A site that mixes exposed aromatic rings with closely spaced acidic and basic side chains poses an awkward problem: a binder has to cover the nonpolar surface while giving each nearby charge either a partner or access to water. The site here belonged to a DUF3850 domain-containing protein from Syntrophaceae, possibly a single domain of it, and the binder was a 121-residue nanobody. All complexes were modelled, so structures and binding outcomes alike were predictions rather than measurements.

Target sequence: MRHELKTDGDVFQAVLDGRKTYELRFDDRDYKIDDELLLREVKYTGEEMRNGKPLVYTGSAILVRVTHILRGPAYGLMEGWVIMSIIRAVKDSQE

Starting nanobody: QVQLQESGGGLVQPGGSLRLSCAASGRSISIYLASWFRQAPGKEREFVAVASRYRGRKFYADSVQGRFTVSRDDAKNTVYLQMNSLKPEDTAVYYCAISFDDRPFLGYYYWGQGTQVTVSS

Predicted starting complex, target first:
């Protein structure tokens, strides 16, 4: 299953650079191991959008695959939330 | 701006029921997560229930599972909490909170002013 998710620019860059290897989300998609996440970069932060800026996608995206899931409640993670370990799916496509 | 107003609180006997409502007004936004929290005197605010716009997924704190039901009416921008089999331990100020998209942006919830629920004989 592939899920589309909005991603702030600095977080997007961290995933691209291999520095951020996890995703924290509310589990309304019923995430499973081996699901794909299409992380779509957005122009404005959540704070900027809360203050009235529109949703604008930059056109950049990263495809990642879920390899492990920690489900709340646990370790301060709230009920209904998950932390997912992710790897870049691009490496599986023979660079 | 978005404003949230809770209503439906009050005094009720143990075993009774209440239905809380939370109406969103002001700037038009799409409600993504609709949540209820509560805070009893001298305690930290605690999670009660949440409903997502996506596929109607819902989660509850263990202490209210089976007794409380969260629901939403997106056409009316209103969130509900049906509270049944109320116990003195449910006494608290109940807060409605909403988010507007799938990013984990805990500092951007809009919060209501709270409504008092008192369960006492």
């Amino acid at each position: 299953m592939r899920h589309e998710l909005k991603t702030d620019g600095d977080v997007f860059q961290a995933v691209l650079d291999g520095r951020k290897t996890y995703e924290l989300r509310f589990d309304d998609r019923d995430y499973k191991i081996d699901d794909e996440l299409l992380l779509r970069e957005v122009k404005y932060t959540g704070e900027e959008m809360r203050n009235g800026k529109p949703l604008v996608y930059t056109g950049s995206a990263i495809l990642v695959r879920v390899t492990h899931i920690l489900r709340g409640p646990a370790y301060g993670l709230m009920e209904g939330w998950v932390i997912m370990s992710i790897i870049r799916a691009v490496k599986d496509s023979q660079e | 701006q978005v404003q949230l107003q809770e209503s439906g609180g009050g005094l009720v006997q143990p075993g009774g029921s209440l239905r809380l409502s939370c109406a969103a007004s002001g700037r038009s936004i799409s409600i993504y997560l609709a949540s209820w929290f509560r805070q009893a005197p001298g305690k930290e605010r605690e999670f009660v229930a949440v409903a997502s716009r996506y596929r109607g997924r819902k989660f509850y704190a263990d202490s209210v599972q089976g007794r409380f039901t969260v629901s939403r009416d997106d056409a009316k921008n209103t969130v509900y909490l049906q509270m049944n089999s109320l116990k003195p331990e449910d006494t608290a100020v109940y807060y409605c909170a909403i988010s507007f998209d799938d990013r984990p942006f805990l500092g951007y919830y809009y919060w209501g002013q709270g409504t008092q629920v008192t369960v006492s004989s």

Residues were numbered sequentially along each chain, not by an antibody scheme. Every substitution was made in the binder, whose three variable loops are called CDR1, CDR2 and CDR3. Each round was compared with the parent, the best design up to that point.

## Round 1: Arg57Lys and Asp102Glu

Grafting Arg57Lys and Asp102Glu onto the starting design improved its predicted grip. In CDR3, Glu102 kept the salt bridges to target Arg25 and Arg29 and added one to Lys6, plausibly through its longer reach, though a backbone hydrogen bond to Arg25 was lost. In CDR2, Lys57 still lay against target Asp28 but gave up arginine's links to Asp27 and Asp30. Both substitutions were carried forward, their separate effects unknown.

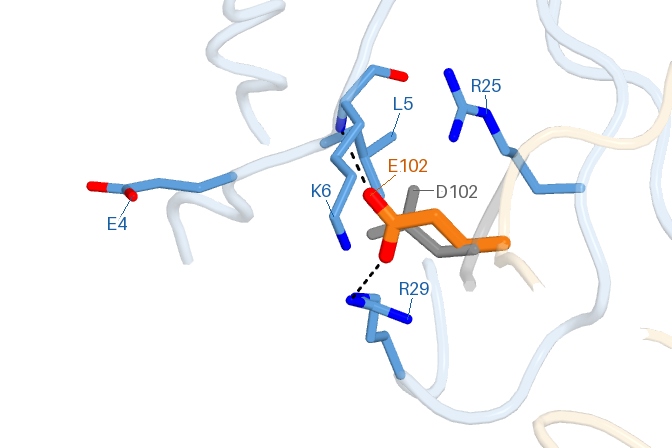
Asp102Glu, with the old side chain gray, the new one orange, and target residues including Lys6, Arg25 and Arg29 blue. Dashes in these pictures mark polar contacts in a single prediction; a bond that most other predictions lack is treated as absent in the text.

## Round 2: Ser52Asn and Tyr109Arg

The computed reading of Ser52Asn with Tyr109Arg was a probable loss in affinity. Ser52 in CDR2 had hydrogen-bonded to target Asp28, whereas asparagine kept only the contact with target Phe26. Arg109 in CDR3 gained a salt bridge to target Glu47 but put positive charge beside target Arg50, where the tyrosine had rested. Either cost could have outweighed the new bridge, and the parent stayed.

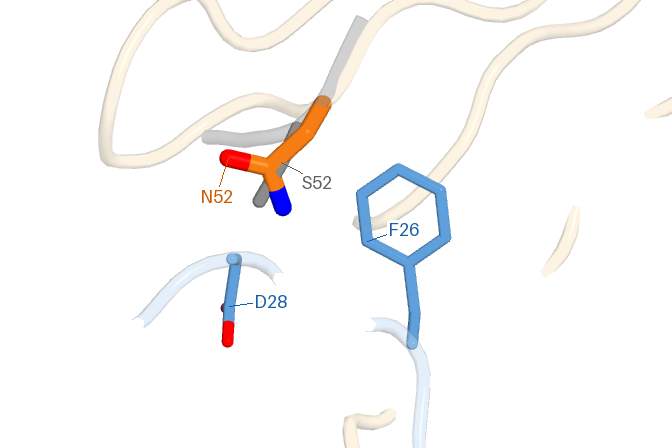
Ser52Asn beside target Phe26 and Asp28.

## Round 3: Arg103Leu and Tyr109Val

Carrying Arg103Leu and Tyr109Val, the binder was predicted to attach far less firmly, and it could not be placed reliably. Arg103 in CDR3 had formed a salt bridge to target Asp8 and a hydrogen bond to the backbone of target Tyr44, neither of which a leucine side chain can supply. Losing the ring that lay against target Arg50 may have added to the damage. The pair was dropped.

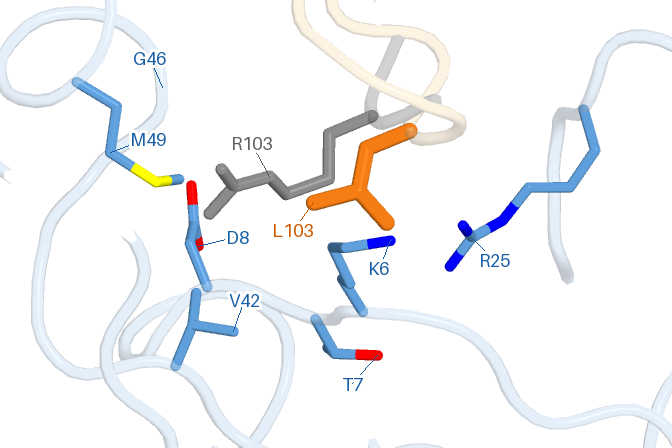
Arg103Leu among target residues including Lys6, Asp8 and Val42.

## Round 4: Phe105Gln and Leu106Asp

In the model, Phe105Gln with Leu106Asp seemed to help binding. Gln105 in CDR3 exchanged the ring's contacts with target Asp8 and Val11 for a hydrogen bond to Asp8. Binder Leu106 had only grazed target Glu47, while aspartate settled against Thr45 and Gly46 and made backbone-mediated hydrogen bonds with target Gly46 and Arg50. These polar contacts apparently outweighed its closeness to the like charge of Asp8. Both substitutions joined the parent.

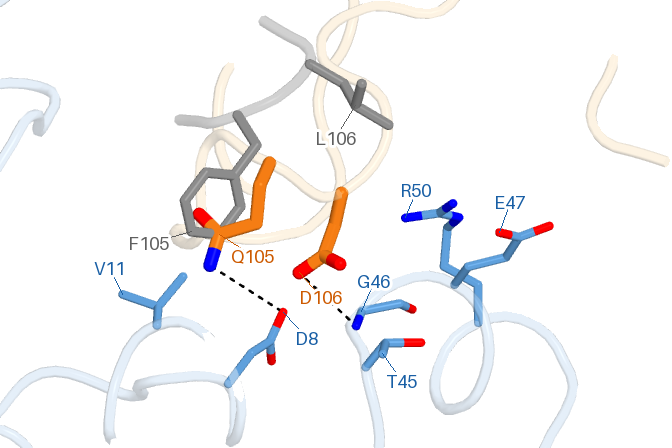
Leu106Asp and Phe105Gln near target Asp8, Thr45, Gly46 and Arg50, with the old binder laid onto the new pose.

## Round 5: Leu33Tyr and Phe59Trp

Incorporating Leu33Tyr and Phe59Trp sharply reduced predicted affinity and left no trustworthy model of the complex. Leu33 in CDR1 had nestled against target Phe26 and Trp81, and Phe59 in CDR2 against target Phe26 and Gly80. Enlarging two side chains around the same ring may have overfilled that space. The parent was retained.

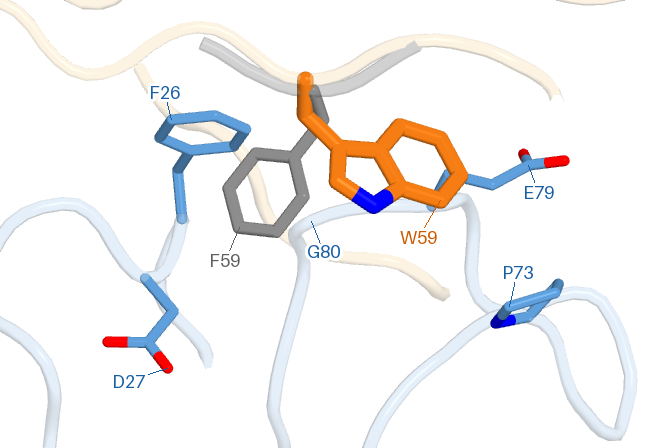
Phe59Trp near target Phe26, Glu79 and Gly80, with the variant laid onto the earlier pose.

## Round 6: Val50Tyr and Ser52Val

Predicted binding after Val50Tyr and Ser52Val was on par with that of the parent, which was kept. Both CDR2 residues still touched target Phe26, but Val52 could not hydrogen-bond to target Asp28, and binder Phe59 lost its contacts. Gains elsewhere may have compensated: binder Glu102 recovered a lapsed salt bridge to target Lys6, and binder Tyr108 and Tyr109 reached target Leu77 and Trp81, respectively.

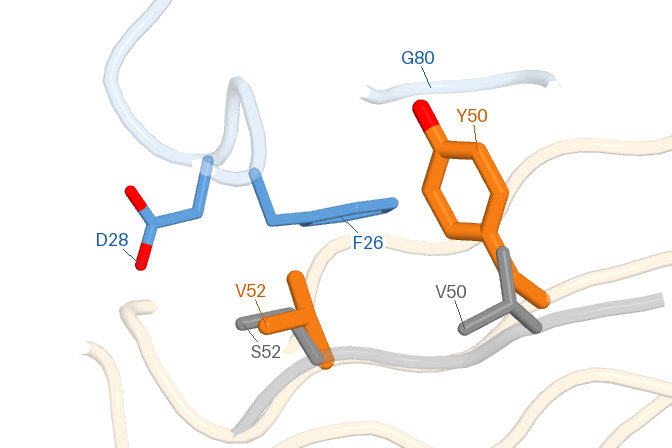
Ser52Val and Val50Tyr with target Phe26, Asp28 and Gly80.

## Round 7: Tyr32Phe and Leu33Met

Grafting Tyr32Phe and Leu33Met onto the parent greatly loosened its predicted grip, and no dependable binding mode emerged. Phenylalanine lacked the hydroxyl with which Tyr32 presumably made its hydrogen bond to target Asp28. Methionine replaced the branched leucine on target Phe26 and Trp81 with a longer, more flexible chain. Either conservative CDR1 change could have been responsible, and neither was kept.

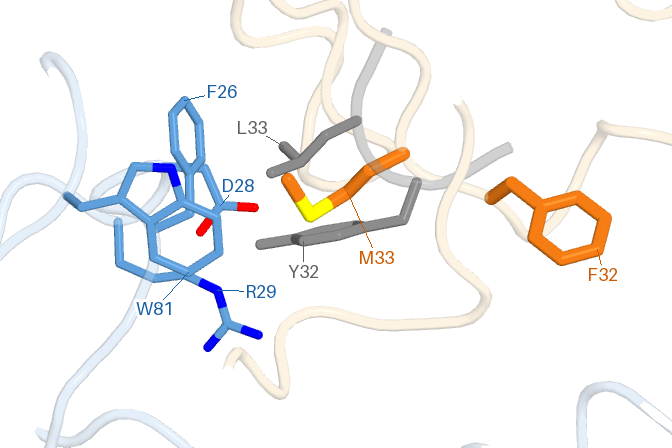
Leu33Met and Tyr32Phe with target Phe26, Asp28, Arg29 and Trp81.

## Round 8: Arg103Tyr and Asp106Gly

Arg103Tyr with Asp106Gly read as a large loss in computed affinity. Tyr103 touched target Lys6 and Asp8 but made neither the salt bridge nor the hydrogen bond of arginine. Gly106 lost the bonds to target Gly46 and Arg50 and merely brushed Leu24 and Trp81. The binder shifted, probably because CDR3 had lost two polar anchors together, and the variant was set aside.

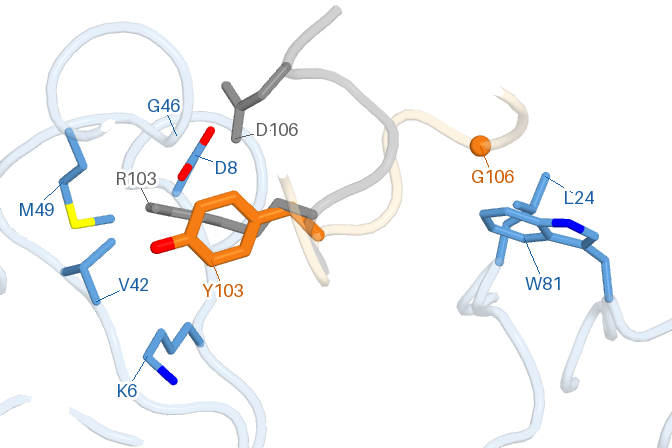
Arg103Tyr and Asp106Gly with target residues including Lys6, Asp8, Leu24 and Trp81.

## Round 9: Arg27Val and Tyr110Gln

With Arg27Val and Tyr110Gln, the binder was expected to hold far less firmly, and its placement became uncertain. Arg27 in CDR1 had touched target Asn51, while Tyr110 in CDR3 both lay against and hydrogen-bonded to target Arg50. Glutamine can form hydrogen bonds but offers an arginine no aromatic face, and valine has little reach, so both may have contributed. The parent stood.

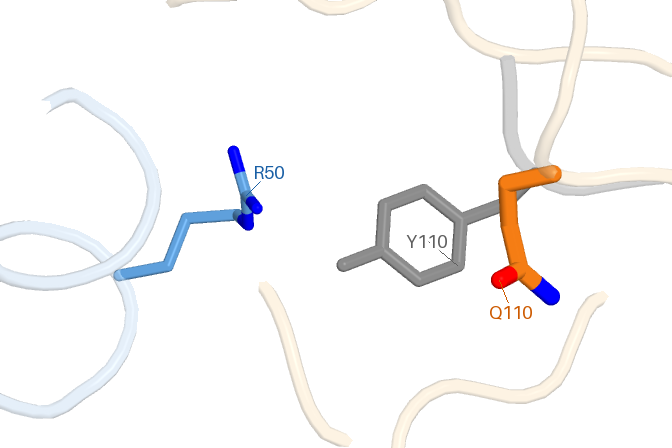
Tyr110Gln beside target Arg50, with the variant laid onto the earlier pose.

## Round 10: Tyr54Arg and Asp101Glu

Tyr54Arg with Asp101Glu seemed to hurt modelled binding badly, yielding no credible complex. Tyr54 in CDR2 had covered target Asp28 and Arg29, and an arginine there could have been repelled by the latter. Asp101 in CDR3 had sat against target Gly46, where a longer side chain might not have fitted. Both substitutions were discarded.

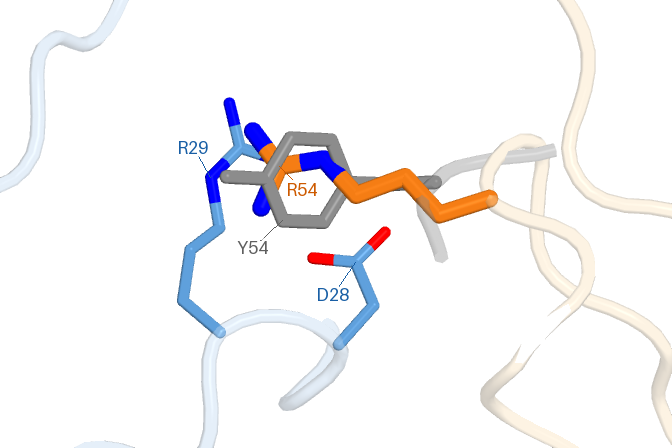
Tyr54Arg beside target Asp28 and Arg29, with the variant laid onto the earlier pose.

## Round 11: Arg103Lys and Tyr110Met

Incorporating Arg103Lys and Tyr110Met cut predicted affinity steeply, with no reliable placement. Lysine preserved the charge but lacked the broad guanidinium group that probably let arginine engage target Asp8 and the Tyr44 backbone at once. Charge alone may therefore have been insufficient, although methionine also removed the ring and hydroxyl facing target Arg50. The parent was unchanged.

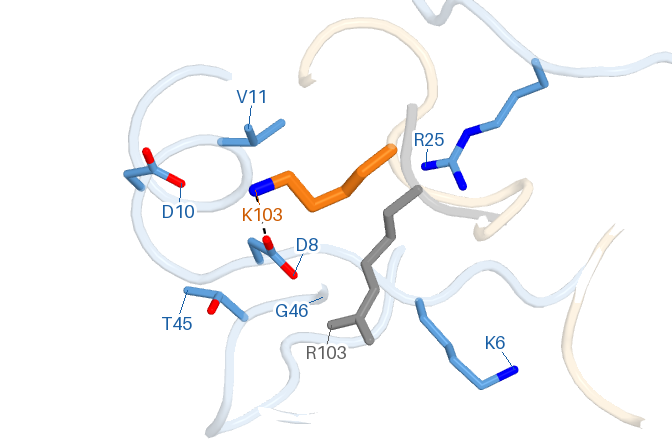
Arg103Lys among target residues including Lys6, Asp8 and Thr45.

## Round 12: Ile29Phe and Arg103Gly

Computed binding after Ile29Phe and Arg103Gly was far worse than that of the parent, which remained in place. Position 29 in CDR1 had no lasting target contact in either form. Gly103 lost all of arginine's interactions and only skimmed target Met49. The binder moved, and its Glu102 let go of target Lys6 and Arg25, suggesting that Arg103 had also helped position its neighbour.

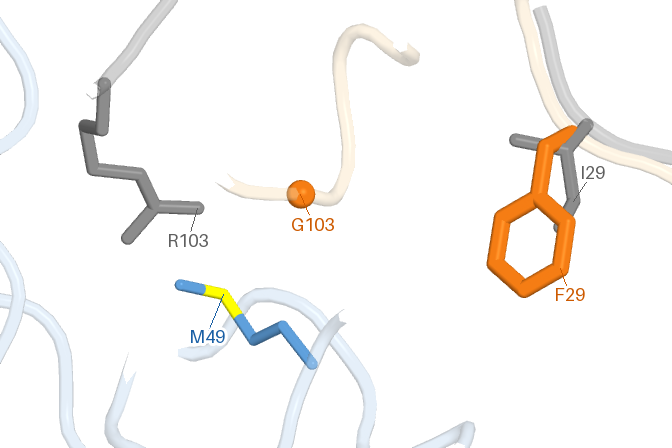
Arg103Gly and Ile29Phe with target Met49, the old binder laid onto the new pose.

## Round 13: Arg55Lys and Gly107Ala

Adding Arg55Lys and Gly107Ala to the parent tightened its predicted grip. Ala107 in CDR3 rested on target Trp81, whereas glycine had made no consistent contact. A methyl group can both cover aromatic surface and restrain a loop, which offered a plausible explanation. Position 55 in CDR2 had no steady partner before or after, though an indirect effect was not excluded. Both substitutions were carried forward.

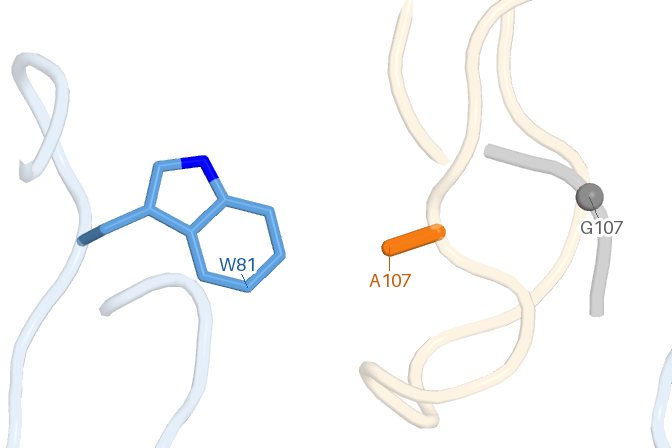
Gly107Ala beside target Trp81, with the old binder laid onto the new pose.

## Round 14: Leu33Tyr and Gln105Val

The prediction for Leu33Tyr with Gln105Val was a heavy loss in affinity, without a convincing complex. In this parent, Gln105 made only glancing contact with target Asp8 and Val11, while Leu33 remained seated on target Phe26 and Trp81. Tyr33 had now fared badly alongside two different substitutions, making crowding there the likelier cause. The pair was not kept.

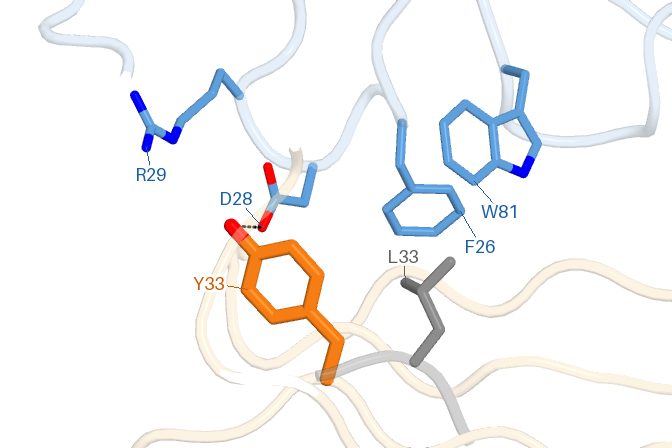
Leu33Tyr with target Phe26, Asp28, Arg29 and Trp81.

## Round 15: Leu33Trp and Tyr54Trp

Carrying Leu33Trp and Tyr54Trp, the binder was predicted to attach much more weakly and found no well-defined position. One bulky indole replaced the leucine on target Phe26 and Trp81, and another the tyrosine over target Asp28 and Arg29. The result fitted a strict shape requirement at binder position 33 without isolating it. The parent stayed.

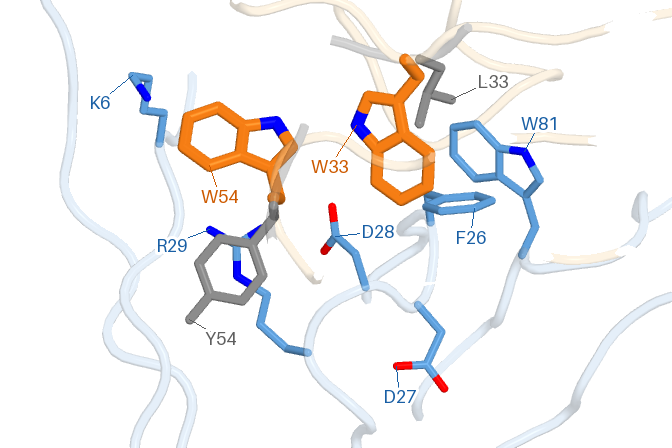
Tyr54Trp and Leu33Trp near target Phe26, Asp28, Arg29 and Trp81, with the variant laid onto the earlier pose.

## Round 16: Asp106Lys and Tyr110Asp

Asp106Lys with Tyr110Asp appeared to hurt predicted binding. Although target Asp8 and Glu47 lay near the old aspartate, Lys106 found no stable partner, and the hydrogen bonds to the backbone of target Gly46 and Glu47 disappeared. Asp110 traded tyrosine's contacts with target Arg50 for a salt bridge, and binder Ala107 left target Trp81. Local fit seemed to matter more than matching charges, and the variant was dropped.

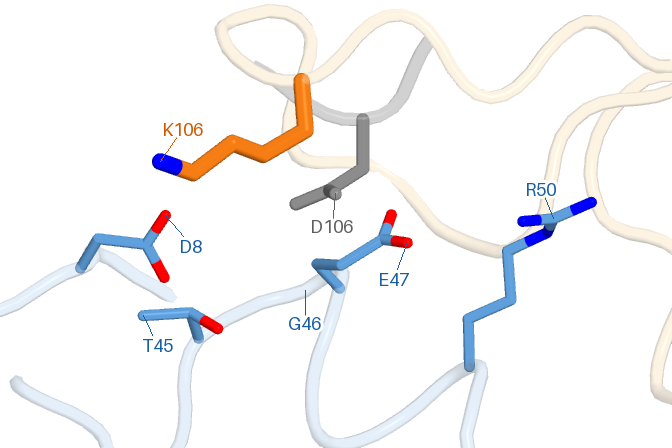
Asp106Lys among target residues including Asp8, Gly46 and Glu47.

## Round 17: Pro104Ser and Tyr109Leu

Incorporating Pro104Ser and Tyr109Leu reduced computed affinity. Pro104 in CDR3 had lain against target Leu24 and Arg25; serine kept only Leu24 and probably made the loop more flexible. Binder position 109 merely swapped a faint contact with target Met78 for one with Arg50. A regained hydrogen bond from binder Gln105 to target Asp8 did not make up the difference, and the parent was kept.

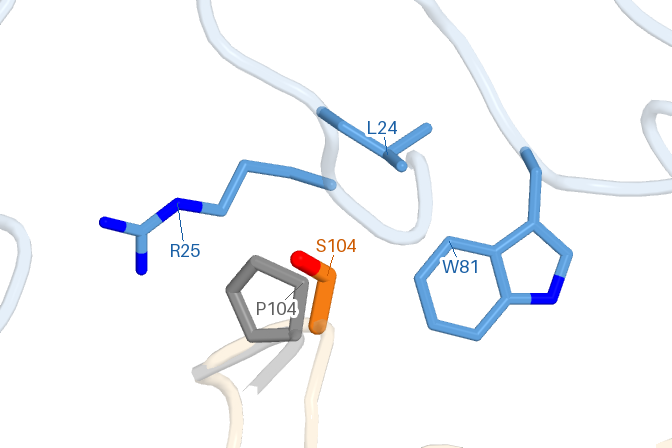
Pro104Ser with target Leu24, Arg25 and Trp81.

## Round 18: Ser52Arg and Phe59Pro

Modelled binding after Ser52Arg and Phe59Pro was far poorer than that of the parent. Neither new CDR2 residue held a contact, so their packing on target Phe26 and the serine's hydrogen bond to target Asp28 were gone. The binder shifted, its Tyr54 and Lys57 leaving Asp28 and its Phe100 leaving target Arg50. Arginine's bulk or proline's backbone constraint could have unseated the loop. Neither was retained.

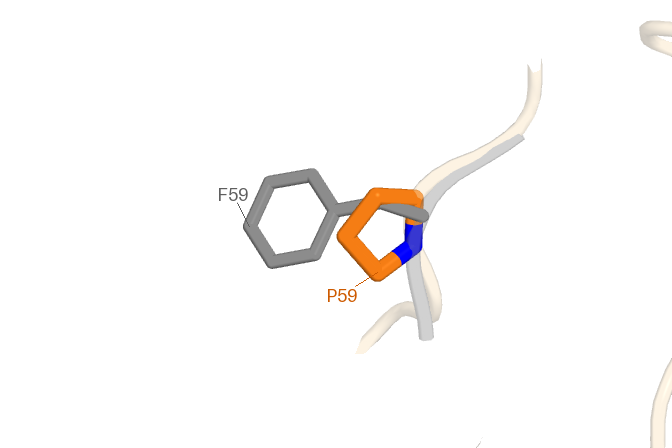
Phe59Pro, with the old binder laid onto the new pose and no target residue near enough to be drawn.

## Round 19: Val50Leu and Tyr54Gly

Grafting Val50Leu and Tyr54Gly onto the parent severely weakened its predicted grip, leaving the binding mode unresolved. Glycine removed the ring that had covered target Asp28 and Arg29. That was the likelier cause, since binder position 50, on target Phe26, had accommodated tyrosine in round 6, but a poor fit for leucine remained possible. The pair was discarded.

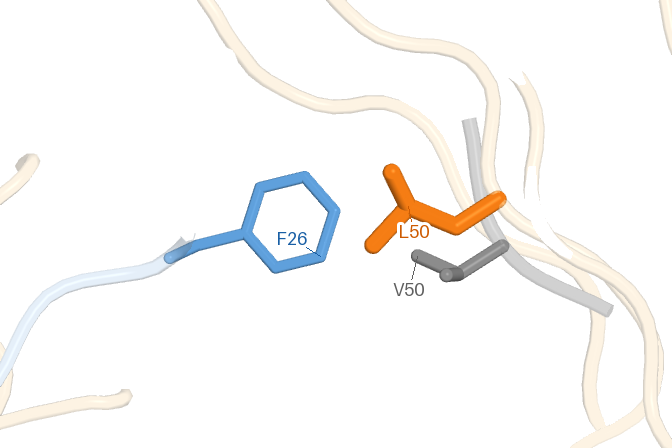
Val50Leu beside target Phe26.

## The best design and what the predictions favored

The best design was the one from round 13, carrying Arg55Lys, Arg57Lys, Asp102Glu, Phe105Gln, Leu106Asp and Gly107Ala. It was predicted to bind far better than the start, and its interface was modelled with confidence.

Final nanobody: QVQLQESGGGLVQPGGSLRLSCAASGRSISIYLASWFRQAPGKEREFVAVASRYKGKKFYADSVQGRFTVSRDDAKNTVYLQMNSLKPEDTAVYYCAISFDERPQDAYYYWGQGTQVTVSS

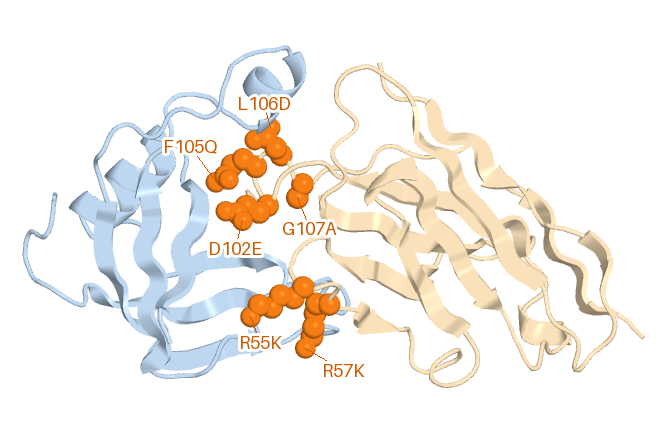
The whole final complex, with the target pale blue, the binder pale orange and side chains that differ from the start as orange spheres.

In CDR3, the predictions favored precisely placed charges: a long acidic side chain at 102 for target Arg25 and Arg29, arginine at 103 for target Asp8 and the Tyr44 backbone, and a short hydrogen-bond acceptor such as aspartate at 106 for the backbone of target Gly46 and Glu47. Around these, they favored binder Pro104 on target Leu24 and Arg25, binder Ala107 on target Trp81, and binder Tyr110 against target Arg50.

Target Phe26 was best served by close nonpolar packing from binder Leu33, Val50 and Phe59. Neighbouring target Asp28 took hydrogen bonds from binder Tyr32 and Ser52, with the ring of binder Tyr54 alongside. Binder positions 50 and 52 showed some latitude, accepting tyrosine and valine together.

The predictions argued against replacing binder Leu33, Tyr54, Arg103 or Tyr110, even with similar residues, and against choosing a charge at 106 from its acidic neighbours alone. Because every substitution came in a pair, these preferences for single positions remained inferences.